Interviewer: The site on this ATPase is mostly beta strand, with hydrophobic side chains scattered among polar ones and an acidic loop alongside. How does a helical minibinder of 67 residues compete with water for such a surface?

The target sequence is: MDKYQQSQKNKLFSPNRHDPTLSPRSAGTAVCPRCSALYQAGSWAWQTPQASLPADVTEVVCPACRRIEDKVPAGTLTLSGEFLKAHHDEILNLIHNTETLEKAEHAMERLLEVTTLDEVVQVTTTGIHLANRIGHALDSAYKGQTQYHYDDDQTHVSIHWQRD

The starting binder is: SPEDEKYLRLFEEFLEKNKGEDIPSLFNLFFSLIRRLKRMGASEEVLREIARRFMKFIKAKRAAENQ

A model of the two together, with the target as the first chain:
Amino acid sequence: MDKYQQSQKNKLFSPNRHDPTLSPRSAGTAVCPRCSALYQAGSWAWQTPQASLPADVTEVVCPACRRIEDKVPAGTLTLSGEFLKAHHDEILNLIHNTETLEKAEHAMERLLEVTTLDEVVQVTTTGIHLANRIGHALDSAYKGQTQYHYDDDQTHVSIHWQRD
Amino acid sequence: SPEDEKYLRLFEEFLEKNKGEDIPSLFNLFFSLIRRLKRMGASEEVLREIARRFMKFIKAKRAAENQ
């Protein structure tokens, strides 16, 4: 388990001992100063408009924002083939629509980067589940050849989708 | 351009160093190179040329593996 997964599960991310905003709070309530996601009861979630915040809320950068800042994805999809040149907008729409649905339910599942170079596209995500959901959406919407590869400790998924 | 030649040399070194890797690993390493070249100031035009050369290598590698 890497430091981002550990931070995402049950532990506040604390990479710098000289940053006073990373001081641990035993109550375990924190807000991300980048995206405003709230850490409460062991998990990160989007704030609701009616929720009141505890008086002792601290600021901690969430695992998703940390991955984005550090450019360390949890999921990587590589799309390749001639099909991409003719269907670029459809595929980008599918990717973004899938993120919209997943991110609304799971605050730590986001796109990190999308890079397009003609017949090859890379999509990186801050969570494994979003990467898998995008891969399944591609399989459902378009035929092609798809391969899923997890590293040994399942801290990262690589998905390779090909269609000519 | 003279600046583009620098980026093309880095790509050729990348290919020589990594040509023995499997195809999924090659794609991941390739996009790591692309991010580095963007930080160094590479234009979209040279990055697309590098991607075309990479895909030519990948297609040749796939054909050899299917023999």

Designer: It lays its second and third helices against the site. All structures and binding effects here are predictions, not measurements, and may be mistaken.

Interviewer: What does R35H do in the binder's second helix?

Designer: Predicted affinity is higher, and this mutant becomes the incumbent, the design to beat. Histidine keeps arginine's hydrogen bond to target Q122, while binder F31 gains contact with target T78 and binder K38 forms a salt bridge with target E113. The shorter side chain may let its neighbours settle closer.

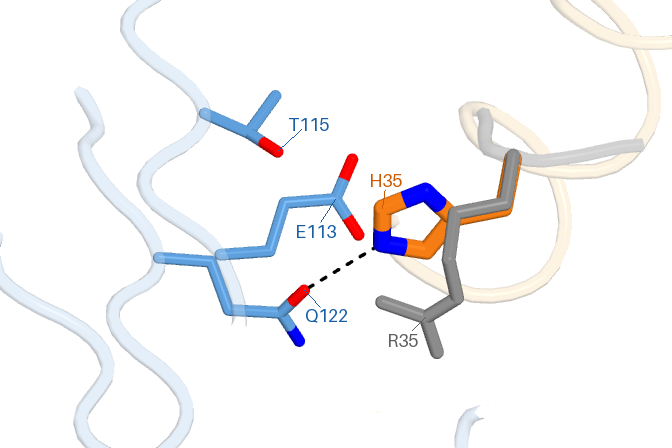
R35H near target E113, T115 and Q122, with the old side chain gray, the new one orange and target residues blue. The close-ups each come from a single predicted structure, whose polar contacts are dashed; a bond that most other predictions lack is treated as absent in the text.

Interviewer: And F31S, a turn away?

Designer: It is inferior by the score. Phenylalanine spans target T78, T115, V120, V121 and Q122, whereas serine offers only a backbone hydrogen bond to Q122, probably poor compensation for the buried surface lost.

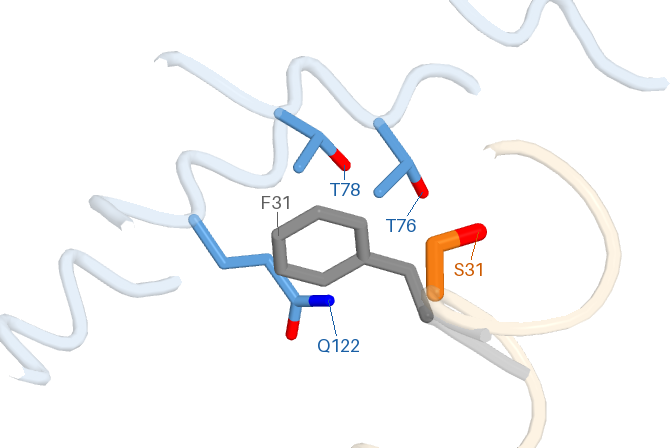
F31S by target T76, T78 and Q122, with the old binder laid onto the new pose.

Interviewer: What about P24I?

Designer: It is predicted to stabilize the complex, so the incumbent now carries R35H+P24I. Proline meets only target H160, while isoleucine lies along S158, I159 and H160, its branched hydrocarbon apparently covering the strand better. Binder F27 also reaches H160, and binder N28 hydrogen-bonds to target S158, although the K38 salt bridge goes.

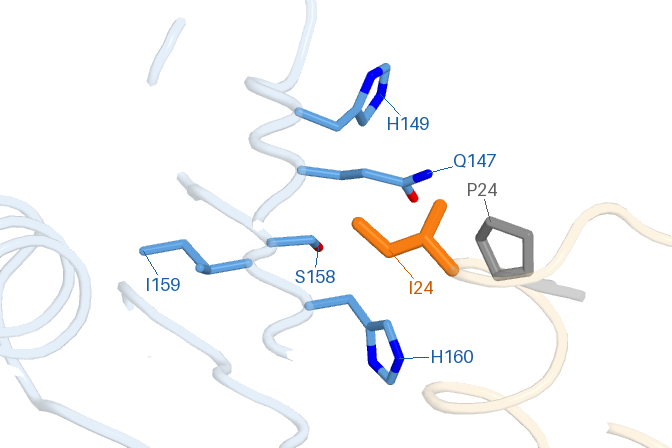
P24I with target Q147, H149, S158, I159 and H160.

Interviewer: Does reversing a charge with R62E matter?

Designer: The substitution is predicted to be tolerated, without gain, so the incumbent stays. Arginine hydrogen-bonds to target H160 and rests against Q162. Glutamate hydrogen-bonds to Q162 instead, seemingly an even trade.

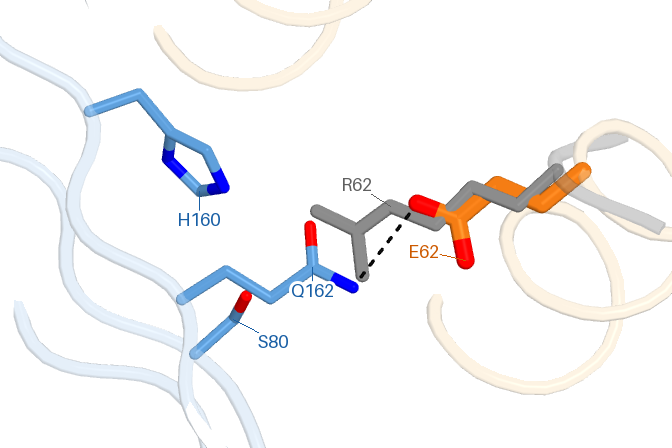
R62E with target S80, H160 and Q162.

Interviewer: How does F27K fare?

Designer: Predicted affinity is far lower. The ring sits against target T78, S80 and H160, but with lysine the binder docks differently, and the new side chain meets target L101. Burying a charge at the original spot is probably costly.

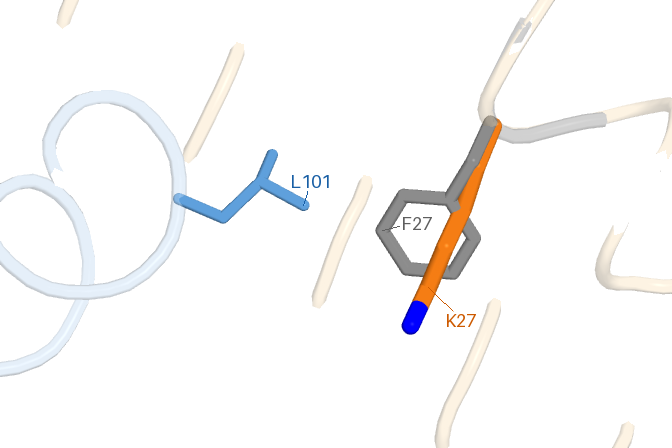
F27K by target L101, with the old binder laid onto the new pose.

Interviewer: And F27Y?

Designer: This mutant is inferior by the score. Tyrosine keeps the ring's contacts, adds target V120 and hydrogen-bonds to S80, yet binder I24 loses target S158 and I159. Accommodating the hydroxyl may nudge the helix off that strand.

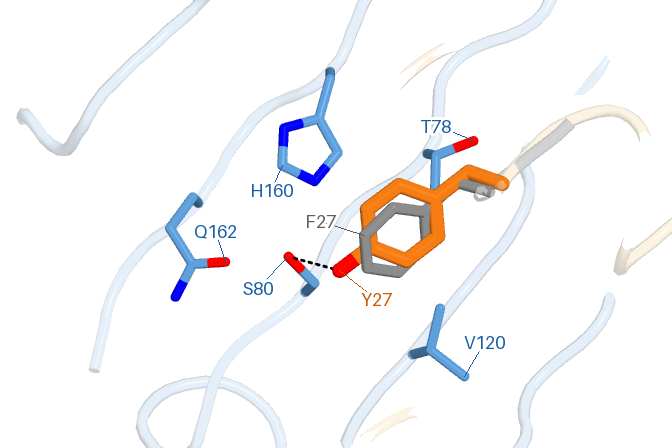
F27Y with target T78, S80, V120, H160 and Q162.

Interviewer: What happens with R62K?

Designer: Predicted affinity is essentially unchanged. Like glutamate, lysine replaces arginine's contacts with a hydrogen bond to target Q162, suggesting that the sign of the charge matters little here.

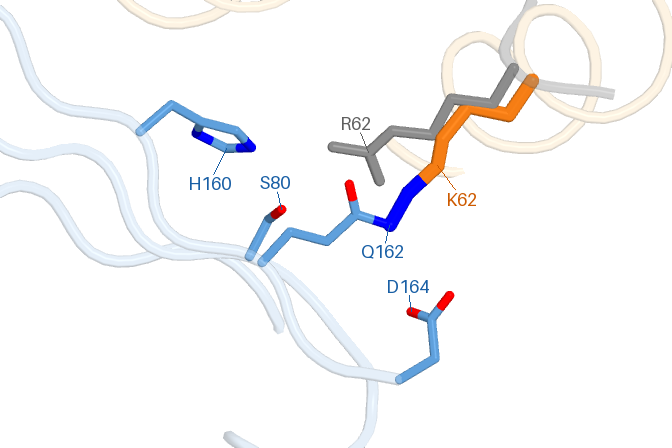
R62K with target S80, H160, Q162 and D164.

Interviewer: And E49K, in the third helix?

Designer: It is about level with the incumbent by the score. Neither side chain makes lasting contact with the target, which probably explains the indifference.

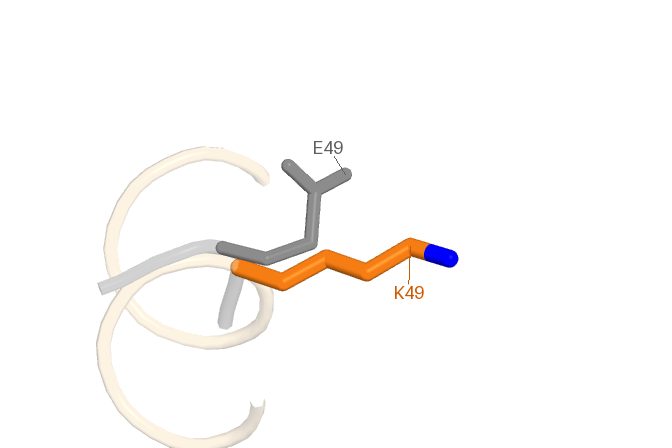
E49K, with no target residue close enough to draw.

Interviewer: What does R52H change?

Designer: It is predicted to be tolerated, with no advantage. Arginine forms a salt bridge with target D118 in the starting design but only grazes it in the incumbent, so little seems lost when histidine finds no regular partner.

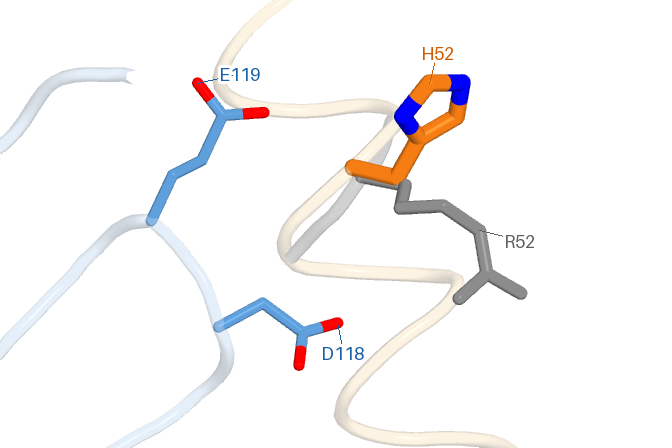
R52H with target D118 and E119.

Interviewer: How about N28V?

Designer: It is predicted to be severely damaging. Asparagine hydrogen-bonds to target S158, while valine merely brushes T78 and S158. These hydroxyl-bearing residues plausibly prefer a polar partner, and valine is also a poor helix former.

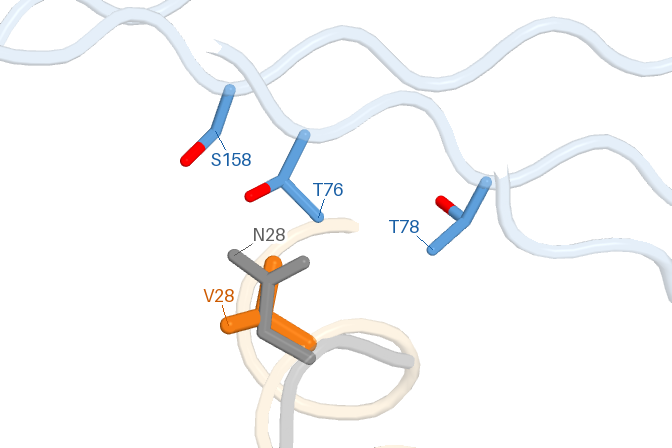
N28V with target T76, T78 and S158.

Interviewer: What comes of F27S?

Designer: It is far inferior by the score. Serine retains target T78 but not S80 or H160, and binder I24 and F31 shed contacts too. The ring appears to support its neighbours as well as fill space.

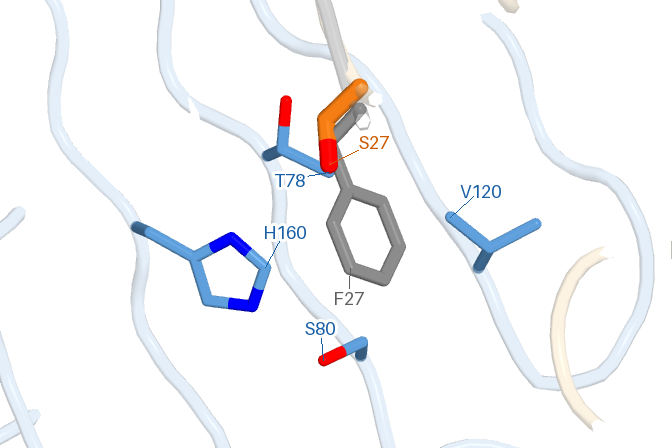
F27S with target T78, S80, V120 and H160.

Interviewer: L47I exchanges isomers. What follows?

Designer: It is predicted to destabilize the complex greatly. Leucine nestles against target L117, which isoleucine hardly reaches. Binder I34 also loses L117, and binder I24 loses target S158 and I159. Branching nearer the backbone may alter how the helices sit together.

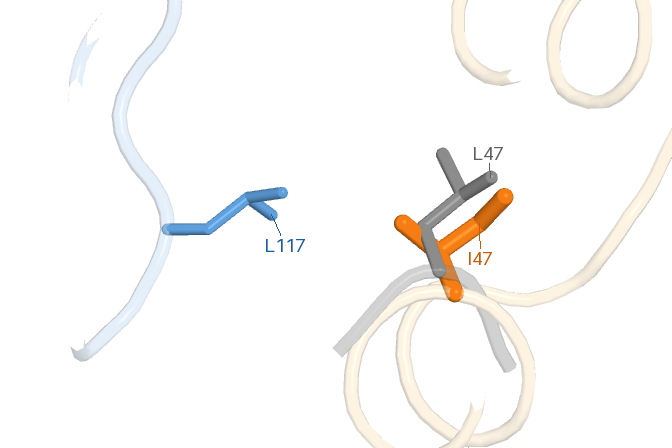
L47I beside target L117.

Interviewer: And L47F?

Designer: Predicted affinity is lower. Phenylalanine keeps contact with target L117, and binder F30 joins it, but binder R48 loses its packing and salt bridge with target D118. The bulkier ring may hold that loop away.

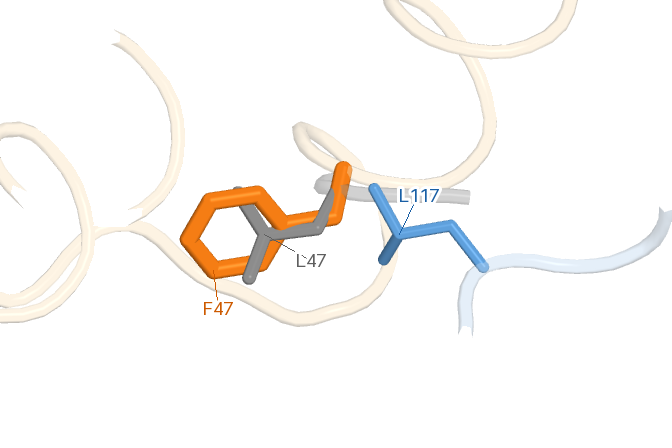
L47F beside target L117.

Interviewer: Where does F27W land?

Designer: It is predicted to be very damaging. Tryptophan keeps target T78, S80 and H160 and adds V120, but binder I24 parts from target S158 and I159, and binder F31 from target V121. The larger ring seems to fit at its neighbours' expense.

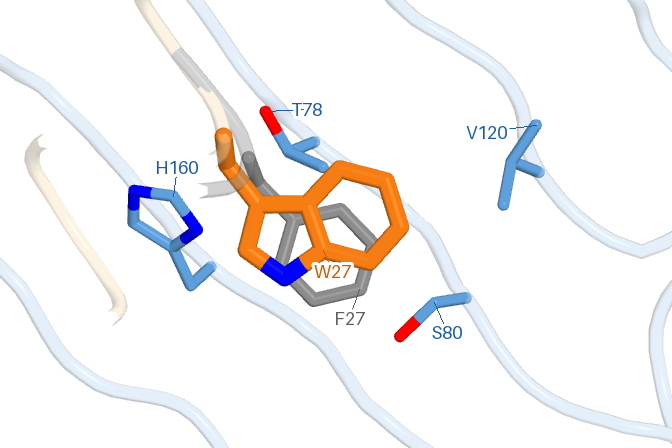
F27W with target T78, S80, V120 and H160.

Interviewer: What is the effect of I24T?

Designer: It is predicted to destabilize the complex. Threonine keeps target H160 but gives up S158 and I159, and binder N28 loses its hydrogen bond. That resembles the situation with proline, suggesting that this strand needs more hydrophobic reach.

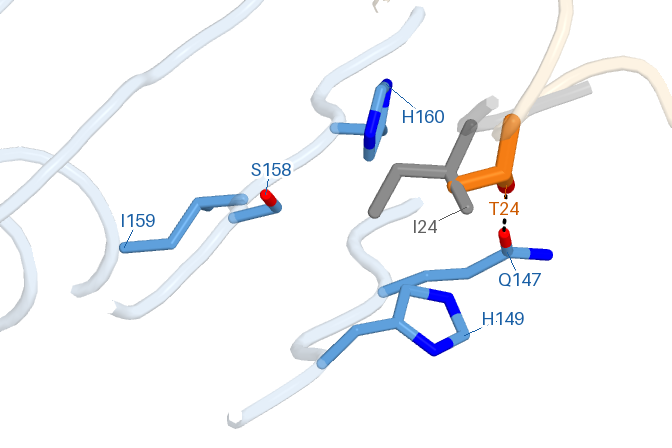
I24T with target Q147, H149, S158, I159 and H160.

Interviewer: And F27I?

Designer: The mutant is far inferior by the score. It cannot be placed reliably on the target, so there are no new contacts to explain the result. Hydrophobicity alone apparently cannot replace the flat ring against target T78, S80 and H160.

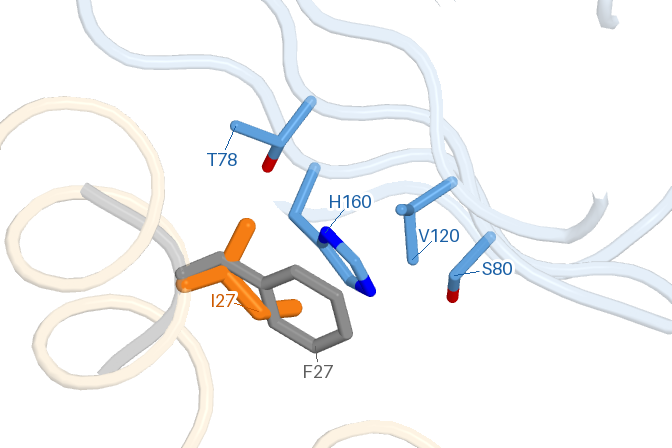
F27I laid onto the earlier design's pose, with target T78, S80, V120 and H160.

Interviewer: How does H35N compare?

Designer: Its predicted affinity is lower. In the incumbent, histidine leans on target T115 and hydrogen-bonds to Q122. Asparagine sustains neither interaction, perhaps because it is too short, and binder I24 shifts from its usual strand to target Q147.

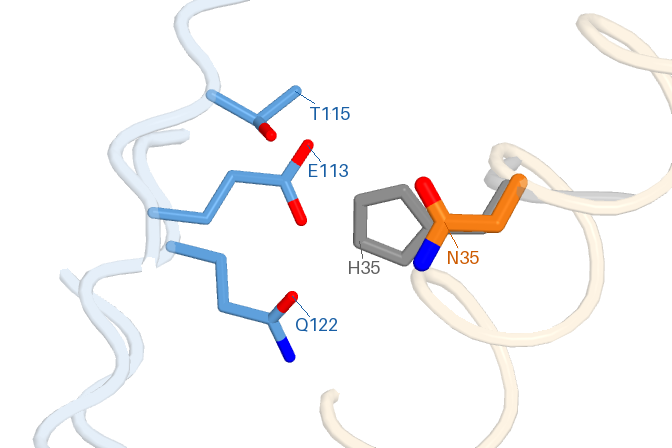
H35N with target E113, T115 and Q122.

Interviewer: What about K59H?

Designer: It is predicted to be tolerated but brings no gain. Lysine forms salt bridges with target E82 and E119, whereas histidine only skims E119 and D164. Those bridges may add little, as is common where water competes for charges.

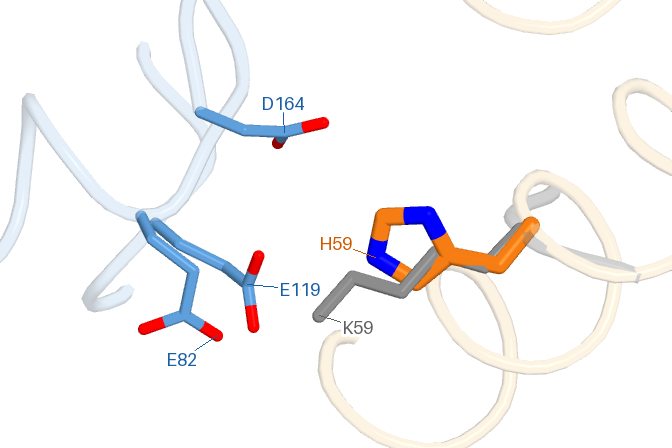
K59H with target E82, E119 and D164.

Interviewer: Which design comes out best overall?

Designer: R35H+P24I, which is far superior to the start by the score and has a confidently predicted interface.

Its sequence is: SPEDEKYLRLFEEFLEKNKGEDIISLFNLFFSLIHRLKRMGASEEVLREIARRFMKFIKAKRAAENQ

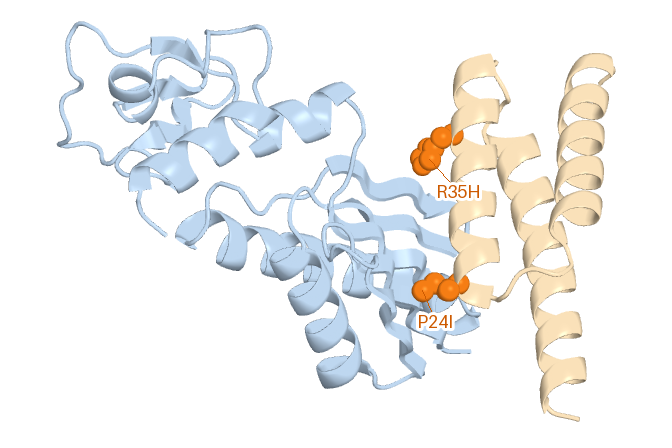
The final complex, with the target pale blue, the binder pale orange and the R35H+P24I side chains as orange spheres.

Interviewer: So what does this target want from a binder?

Designer: The predictions favor closely fitted hydrophobic side chains along the second helix: isoleucine at 24 against target S158 to H160, phenylalanine at 27 over T78, S80 and H160, and phenylalanine at 31 across T78, T115 and V120 to Q122. Polar partners complete that face, with binder N28 bonding to target S158 and binder H35 to target Q122. On the third helix, leucine at 47 suits target L117, while binder positions 49, 52, 59 and 62 accept the polar replacements tried.

They argue against shrinking either phenylalanine, putting a charge, a hydroxyl, an aliphatic chain or a larger ring at 27, reshaping L47, or giving up the hydrogen bonds at 28 and 35. Extra local contacts are no guarantee of higher predicted affinity, particularly when binder I24 loses its hold on the strand.